Refining a nanobody against a bacterial sugar transferase domain protein

The target was a bacterial nucleotide-diphospho-sugar transferase domain-containing protein, and the binder was a nanobody (VHH). All structures and binding effects described here were computed, not measured.

Target sequence: MRVALCTSISPGCAAFASATTPSKLAYCLRHGYSLLLVNRPYEDAAYQGLSDLLRALDDYDIVWSLDADCLITGIHAIHELPGLGPHVTICCETISQSSPINCGSVVWQSTERSRRLLQEMYDAEPEWRRMPHITQSWLADRLPQLQRDSTITLLPPKAFNSTVWNHSGGGSHWEPGDLVYHPCGIVPHELRAEALRELAATLEATP

Starting nanobody: DVQLVESGGGLVQPGGSLRLSCAASESDFRFYIMAWYRQGPGEQRELVAVILPSGKADYADSVKGRFTISRDNAKNMVYLLMSNLRPEDTAVYYCNRYYSEPWGQGTQVTVSS

Structure prediction before any mutation:
């Protein structure tokens, strides 16, 4: 089984990528996965990132797409994660009324259904460009149908997309042992980068 | 299961100082990003200060130079030292994990002449 971890780096995210890339490399070396890092300083990383994923699905059985601000903090093999769907698996979002999902961490199985969804997203750029959360908003609008036909499977946030926040009812905030630390929503970006660097350094120092 | 208890609010004259405290009741406190928020009458809750596990902090522009957030990881405490208080600082102050729910009752700070 061929697995790739893919991160597209947008303008302004260099500090996040610098903090998180060592964790992604170490994780990929541990599991025999490929690491695909794409830096797009002069282009639209959200748009061109869809093309990067389409291309990766030609070469790999599973592609795990992670945003630049996702730090890998656990050791579990993503291809063995319980509850992965047959096509696309995304974690729920538990804080936002504007989105039921968080696309910062997504598992793509290499199937015709996954490629069709990615192609549809690529072709819909004029529509989602105007949405508050771009491709995430576009998917959220279509989520009931995509769940009914099993194109998208949802897992809890702590499965592979833990955040720094906790809602009423709990269940999203990062704890030691979680696979991914995703401090989305921290503003300013320099504080988010420092939070990433700090946790990465702490985990590296643990014997 | 996180319980956060804010205290230390009160009535103070403009230019005065006040120290708020937040007690957390959980063992993993040392890993959490903590913050103080405030909500004035008829306003939305706004971030005032945030502090990383290491003690590195950041502040809203309206309070920079006047407020200091700090923490004691051994005692599971977060503090907000407020100096040179203004009537505009009048609000209910809340302590929480960064961007988290639920909210506690908060502690009232009133700055009036």
């Amino acid at each position: 089984m061929r697995v790739a971890l893919c991160t597209s780096i947008s303008p302004g995210c260099a500090a996040f990528a610098s903090a998180t890339t060592p964790s992604k490399l170490a994780y990929c070396l541990r599991h025999g996965y490929s690491l695909l890092l794409v830096n797009r300083p002069y282009e639209d990383a959200a748009y061109q990132g869809l093309s990067d994923l389409l291309r990766a699905l030609d070469d790999y059985d599973i592609v795990w797409s992670l945003d630049a601000d996702c730090l890998i903090t656990g050791i579990h093999a993503i291809h063995e994660l319980p509850g992965l769907g047959p096509h696309v698996t995304i974690c729920c979002e538990t804080i936002s009324q504007s989105s039921p999902i968080n696309c910062g961490s997504v598992v793509w199985q290499s199937t015709e259904r996954s490629r069709r969804l990615l192609q549809e997203m690529y072709d819909a750029e004029p529509e989602w460009r105007r949405m508050p959360h771009i491709t995430q908003s576009w998917l959220a609008d279509r989520l009931p149908q995509l769940q009914r036909d099993s194109t998208i499977t949802l897992l809890p946030p702590k499965a592979f997309n833990s955040t720094v926040w906790n809602h009423s009812g709990g269940g999203s905030h990062w704890e030691p042992g979680d696979l991914v630390y995703h401090p989305c929503g921290i503003v300013p970006h320099e504080l988010r980068a420092e939070a990433l660097r700090e946790l990465a350094a702490t985990l590296e120092a643990t014997p | 299961d996180v319980q956060l208890v804010e205290s230390g609010g009160g009535l103070v004259q403009p230019g005065g100082s006040l120290r708020l405290s937040c007690a957390a009741s959980e063992s993993d406190f040392r890993f959490y990003i903590m913050a103080w928020y405030r909500q004035g009458p008829g306003e939305q809750r706004e971030l005032v200060a945030v502090i990383l596990p290491s003690g590195k902090a950041d502040y809203a522009d309206s309070v920079k130079g006047r407020f200091t957030i700090s923490r004691d990881n051994a005692k599971n405490m977060v503090y907000l030292l407020m100096s040179n208080l203004r009537p505009e600082d009048t609000a209910v102050y809340y302590c929480n994990r960064y961007y988290s729910e639920p909210w506690g009752q908060g502690t009232q700070v009133t700055v009036s002449s």

Residues are numbered sequentially along each chain, not by an antibody scheme. The starting design used all three binding loops. In CDR1, F31 rested on target W174 and P176, and Y32 on target H173. CDR2 lay along a target helix, with binder L52 against its L191, E194, A195 and E198. Nearby, binder S54 hydrogen-bonded to target E198, and binder K56 formed a salt bridge with target E194. CDR3, from R97 to E101, met the target loops carrying W165 to S168, H173, G185 and I186.

1. The first replacement was Y99K in CDR3, where the tyrosine had rested against target W165. The complex was predicted to hold together more tightly than the starting one, and Y99K was carried forward. The lysine kept the W165 contact and added a hydrogen bond to the backbone of target G185, while binder R97 lost its hydrogen bond to target H173. Lysine probably suited this site because its carbon chain can lie against a ring while its amine reaches a backbone carbonyl.

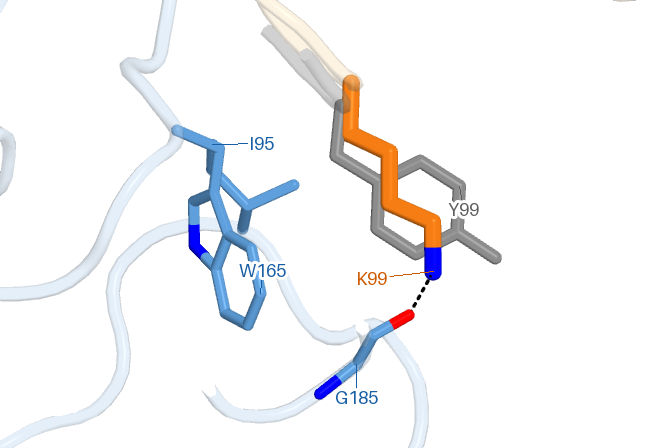
Y99K beside target I95, W165 and G185, with the old side chain in gray, the new one in orange and target residues in blue. In every panel, a dashed line is a polar contact in that particular model; the text counts only contacts that most of the models share.

2. F31L replaced a CDR1 phenylalanine that, in the best design so far, touched target W174, P176 and L199. The variant was predicted to bind about equally well and was not kept. Leucine still reached W174 and P176 but not L199, binder Y32 left target H173, and CDR3 gained contacts with target V164, N166 and W174. The aromatic ring seemed dispensable.

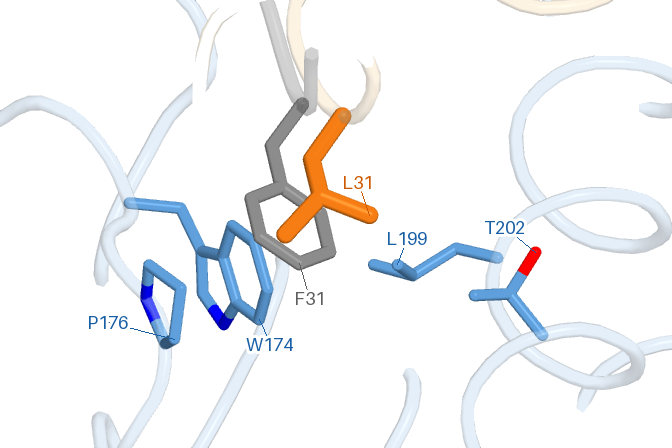
F31L beside target W174, P176, L199 and T202.

3. D28F/R97K/S100G changed two loops. Binder D28 had touched target P176 near the like-charged E175, binder R97 had leaned on target H173, and binder S100 had hydrogen-bonded to the backbone of target N166. With these replacements, the modelled binder appeared to bind far less tightly, and they were dropped. F28 and K97 still touched P176 and H173, but G100 lost the hydrogen bond and only grazed N166. That loss may have contributed, although this design could not separate the three effects.

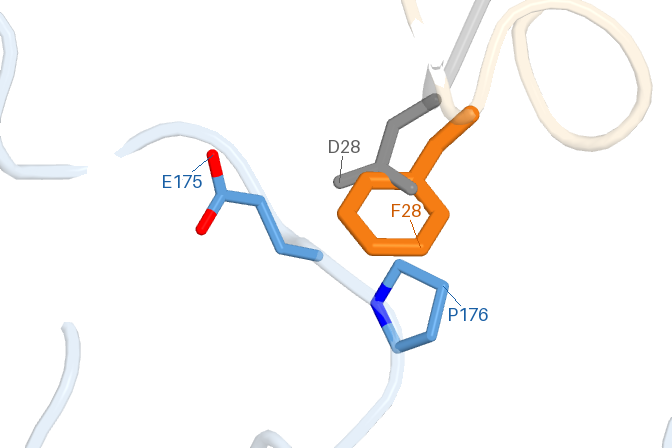
D28F beside target E175 and P176.

4. V50F enlarged a CDR2 valine that sat against target L191. It yielded a looser predicted binder, so valine stayed. The phenylalanine still touched L191, but binder L52 no longer did. The larger ring may have crowded its neighbour away from that part of the helix.

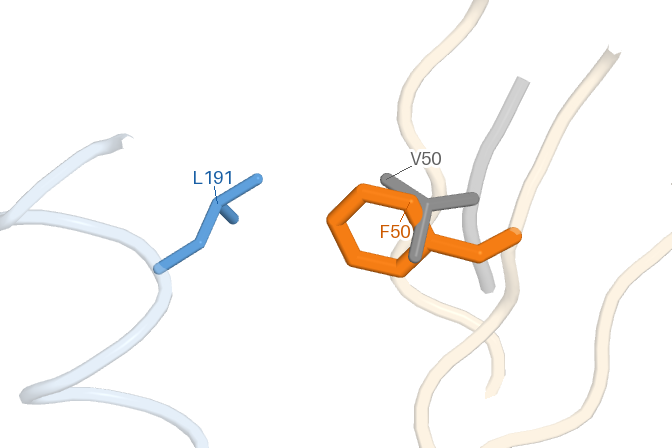
V50F beside target L191.

5. S54R replaced a CDR2 serine that hydrogen-bonded to target E198 through both backbone and side chain. The complex was computed to be about as tight as that of the best design so far, which stayed unchanged. Arginine kept the backbone bond and the packing against E198, while its side chain bonded to target T202 instead. One polar contact had apparently been traded for another of similar value.

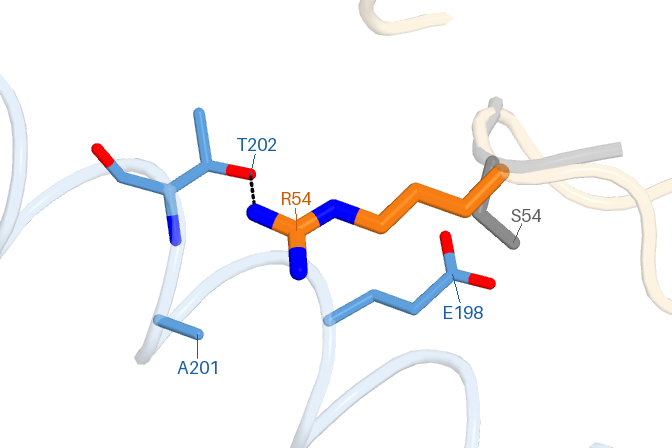
S54R beside target E198, A201 and T202.

6. S100G, now on its own, removed the CDR3 side chain that bonded to the backbone of target N166. The variant was expected to bind worse and was set aside. Glycine scarcely reached N166, and binder K99 lost its bond to target G185, although binder R97 regained one to target H173. The serine probably both anchored the loop and limited its flexibility.

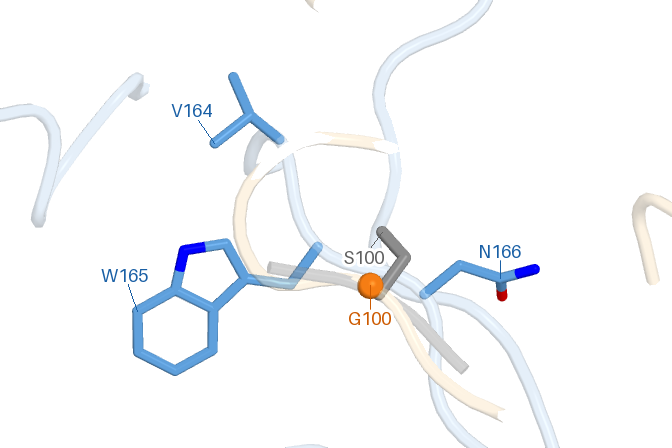
S100G beside target V164, W165 and N166.

7. D28N/F31L/S54R altered the aspartate near target E175 and P176, the phenylalanine on target W174, P176 and L199, and the serine bonded to target E198. With this combination, the modelled binder appeared to bind more tightly, and all three joined Y99K in the best design so far. N28 only brushed P176, L31 rested on P176 alone, and R54 again bonded to target E198 and T202. F31L and S54R had each been neutral alone, so relief of the repulsion between binder D28 and target E175 was a plausible cause. D28N was not tested alone, however, and the replacements may have acted together.

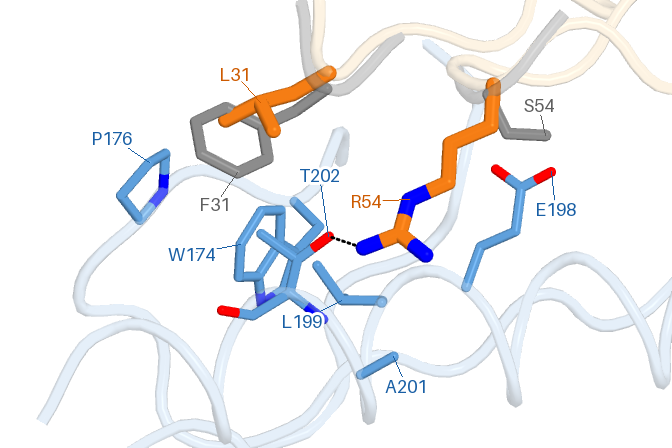
F31L and S54R with target W174, P176, E198, L199, A201 and T202.

8. R54W put tryptophan in place of the arginine that lay on target E198 and bonded to target T202. It yielded a far looser predicted binder and was rejected. The variant could not be placed reliably on the target, so its contacts were unknown. A bulky, rigid ring may have been a poor match for a site where serine and arginine made polar contacts.

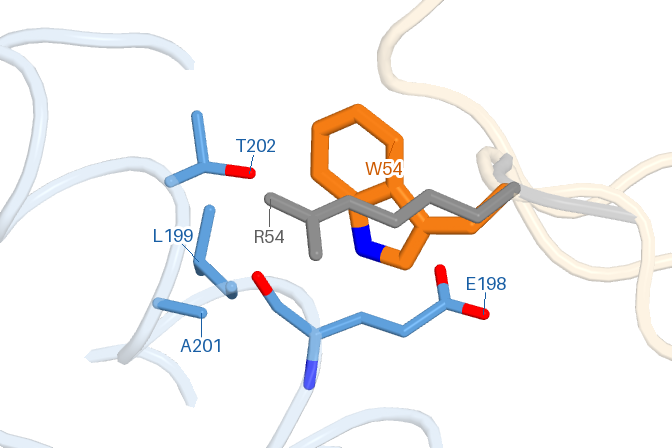
R54W laid onto the earlier design's pose, beside target E198, L199, A201 and T202.

9. Y32S shortened the CDR1 residue that rested on target H173. The complex was predicted to be tighter, and this became the best design so far. Serine made no lasting target contact itself, but binder N28 settled on target P176, binder R97 on target H173, and binder K99 on target I95. Removing the ring probably let the surrounding residues seat better, a reminder that a side chain can touch the target without helping.

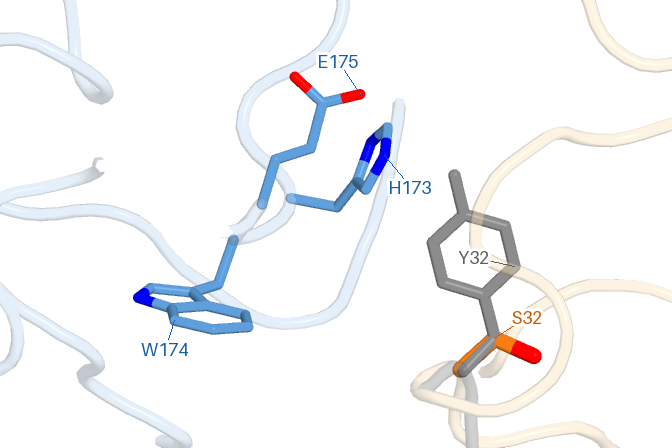
Y32S beside target H173, W174 and E175.

10. N28Y/R97Y/Y98E replaced the asparagine on target P176, the arginine on target W165 and H173, and the tyrosine that touched target I186 and bonded to the backbone of target G185. The variant was predicted to bind far worse and was discarded. No dependable binding geometry emerged, so contacts could not explain the result or single out a replacement.

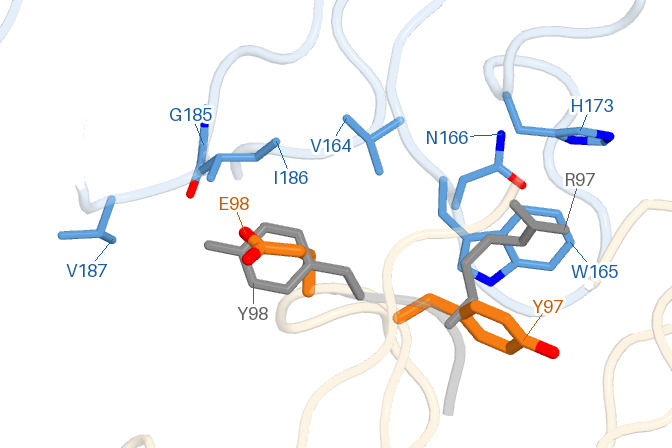
R97Y and Y98E among target V164, W165, N166, H173, G185, I186 and V187.

11. R54V exchanged the arginine bonded to target E198 and T202 for a short, branched residue. With R54V, the modelled binder appeared to bind far less tightly, so arginine stayed. Valine preserved the backbone bond and packing with E198, but its side chain could bond to neither partner. Together with the serine and tryptophan results, this suggested that the position needed a polar side chain able to reach E198 or T202.

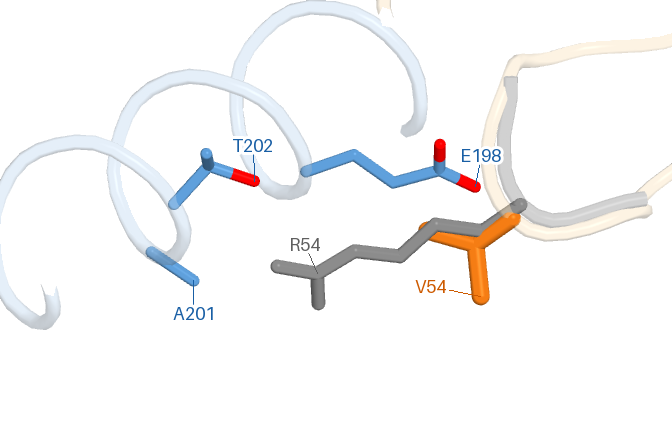
R54V beside target E198, A201 and T202.

12. S100L placed leucine where serine bonded to the backbone of target N166. It yielded a much looser predicted binder and was not kept. Leucine touched N166 without the hydrogen bond, and binder K99 lost contact with target I95. Both glycine and leucine had now fallen short, which pointed to the serine hydroxyl as the useful feature.

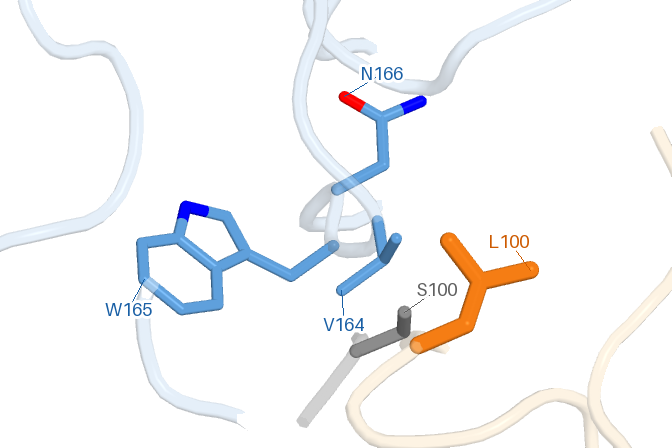
S100L beside target V164, W165 and N166.

13. L52I/G55N/K56P reworked CDR2, where the leucine lay on target L191, E194, A195 and E198, the glycine skimmed E198, and the lysine touched E194. The complex was computed to be far less tight, and the design was dropped. I52 and P56 kept the same partners, N55 made no stable contact, and binder K99 lost its bond to target G185. Losing a flexible glycine, adding a rigid proline or removing a positive charge could each have mattered.

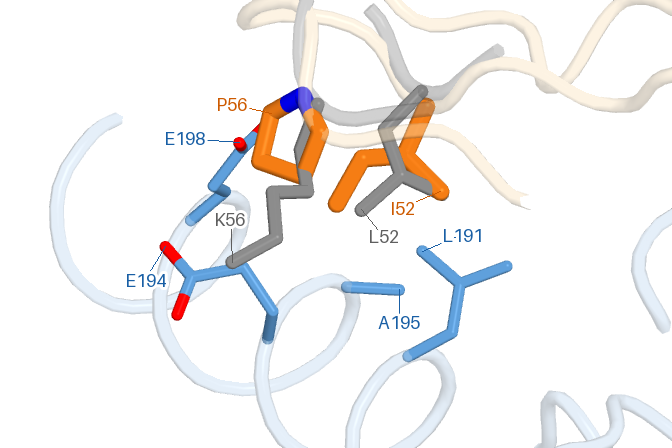
L52I and K56P beside target L191, E194, A195 and E198.

14. R54W was tried again, now in the design carrying Y32S, where the arginine still engaged target E198 and T202. The variant was expected to bind far worse and was rejected. Once more it had no trustworthy placement, so the change in CDR1 had apparently done nothing to accommodate tryptophan.

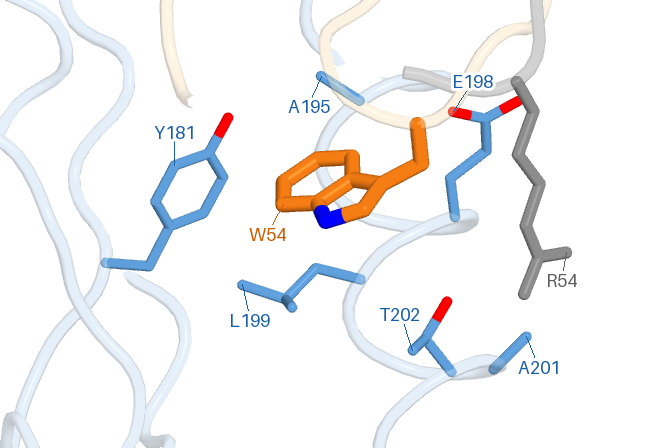
R54W with target Y181, A195, E198, L199, A201 and T202.

15. K56R swapped the CDR2 lysine lying against target E194 for another basic residue. With K56R, the modelled binder appeared to bind about as tightly, and lysine was retained. Arginine kept the E194 contact and formed a salt bridge with target E190, while binder K99 slipped off target I95. Either long, positive side chain seemed to suit this acidic patch, and the added salt bridge brought no clear net gain.

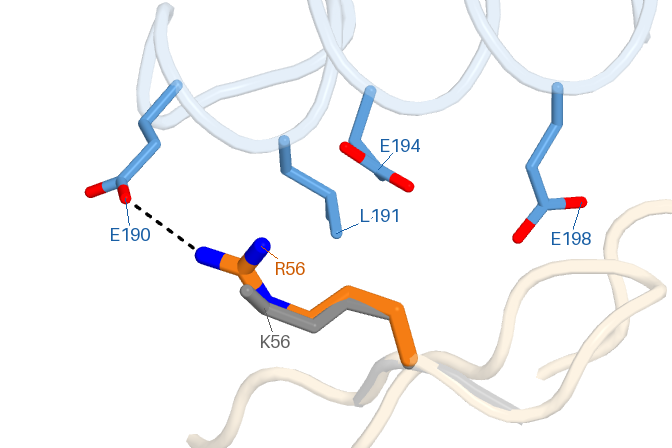
K56R beside target E190, L191, E194 and E198.

16. K56N replaced the same lysine on target E194 with a shorter, neutral amide. It yielded a far looser predicted binder and was set aside. Asparagine touched E194 and even hydrogen-bonded to it. Binder K99 again lost target I95, but that had also happened with K56R, so the contacts did not explain the drop. The likelier cause was the loss of positive charge beside the target's glutamates.

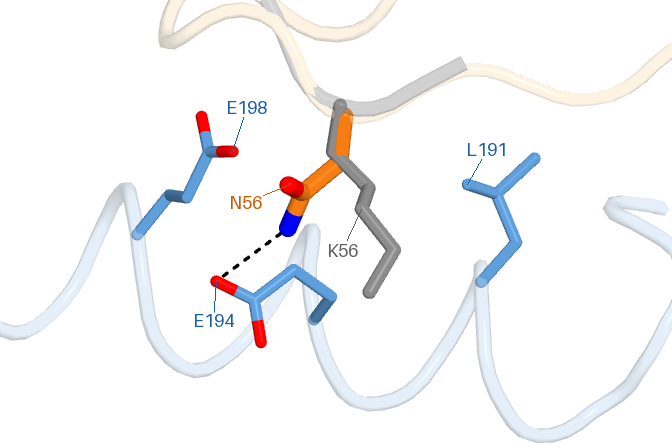
K56N beside target L191, E194 and E198.

17. I33M/P53A/S100R changed all three loops, replacing the isoleucine on target V164, the proline that grazed target E198, and the serine bonded to target N166. The complex was predicted to be far less tight, and the design was not kept. M33 shifted to target I186, and the A53 backbone bonded to E198. R100 spread over target W165, N166 and H173, bonding to H173 instead of the N166 backbone. Binder V50, D58 and R97 lost their contacts with target L191, P188 and H173, respectively. The new contacts apparently did not repay these losses, though no single replacement could be blamed.

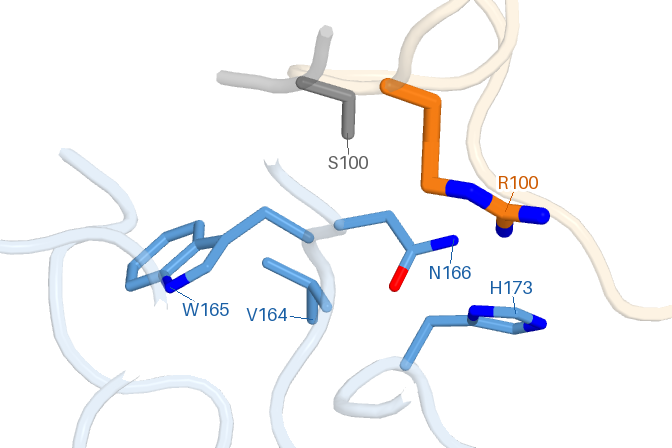
S100R beside target V164, W165, N166 and H173.

The best design overall was design 9, carrying D28N/F31L/Y32S/S54R/Y99K. It was predicted to bind far more tightly than the starting nanobody, and its interface was modelled with confidence.

Final nanobody: DVQLVESGGGLVQPGGSLRLSCAASESNFRLSIMAWYRQGPGEQRELVAVILPRGKADYADSVKGRFTISRDNAKNMVYLLMSNLRPEDTAVYYCNRYKSEPWGQGTQVTVSS

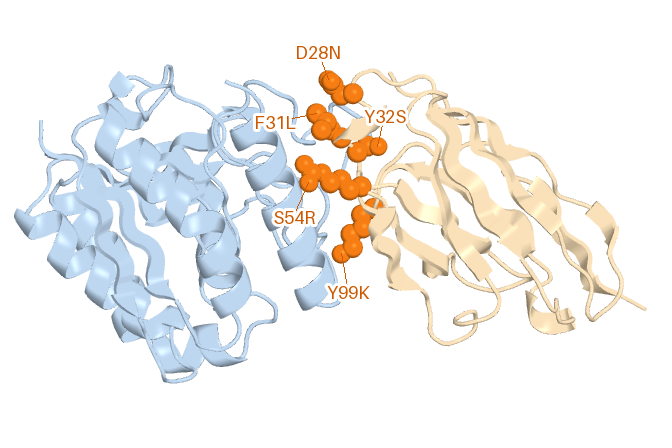
The whole final complex, with the target in pale blue, the binder in pale orange and side chains that differ from the start as orange spheres.

The predictions favored a CDR3 that hydrogen-bonded to the backbone of the target's loops. Binder Y98 and K99 bonded to target G185, binder S100 and E101 bonded to target N166, and binder R97 lay on target W165 and H173. Lysine was preferred to tyrosine at binder position 99, and serine to glycine or leucine at 100.

Along the target helix, the favored CDR2 placed the aliphatic V50 and L52 against target L191. Binder position 54 did best with a polar hydrogen-bond donor, arginine or serine, and position 56 with a positive lysine or arginine. In CDR1, the predictions favored a small serine at 32, tolerated leucine at 31, and possibly preferred a neutral residue at 28, near target E175.

They argued against a large ring at binder position 50, hydrophobic residues at 54, loss of the charge at 56 and loss of the hydroxyl at 100.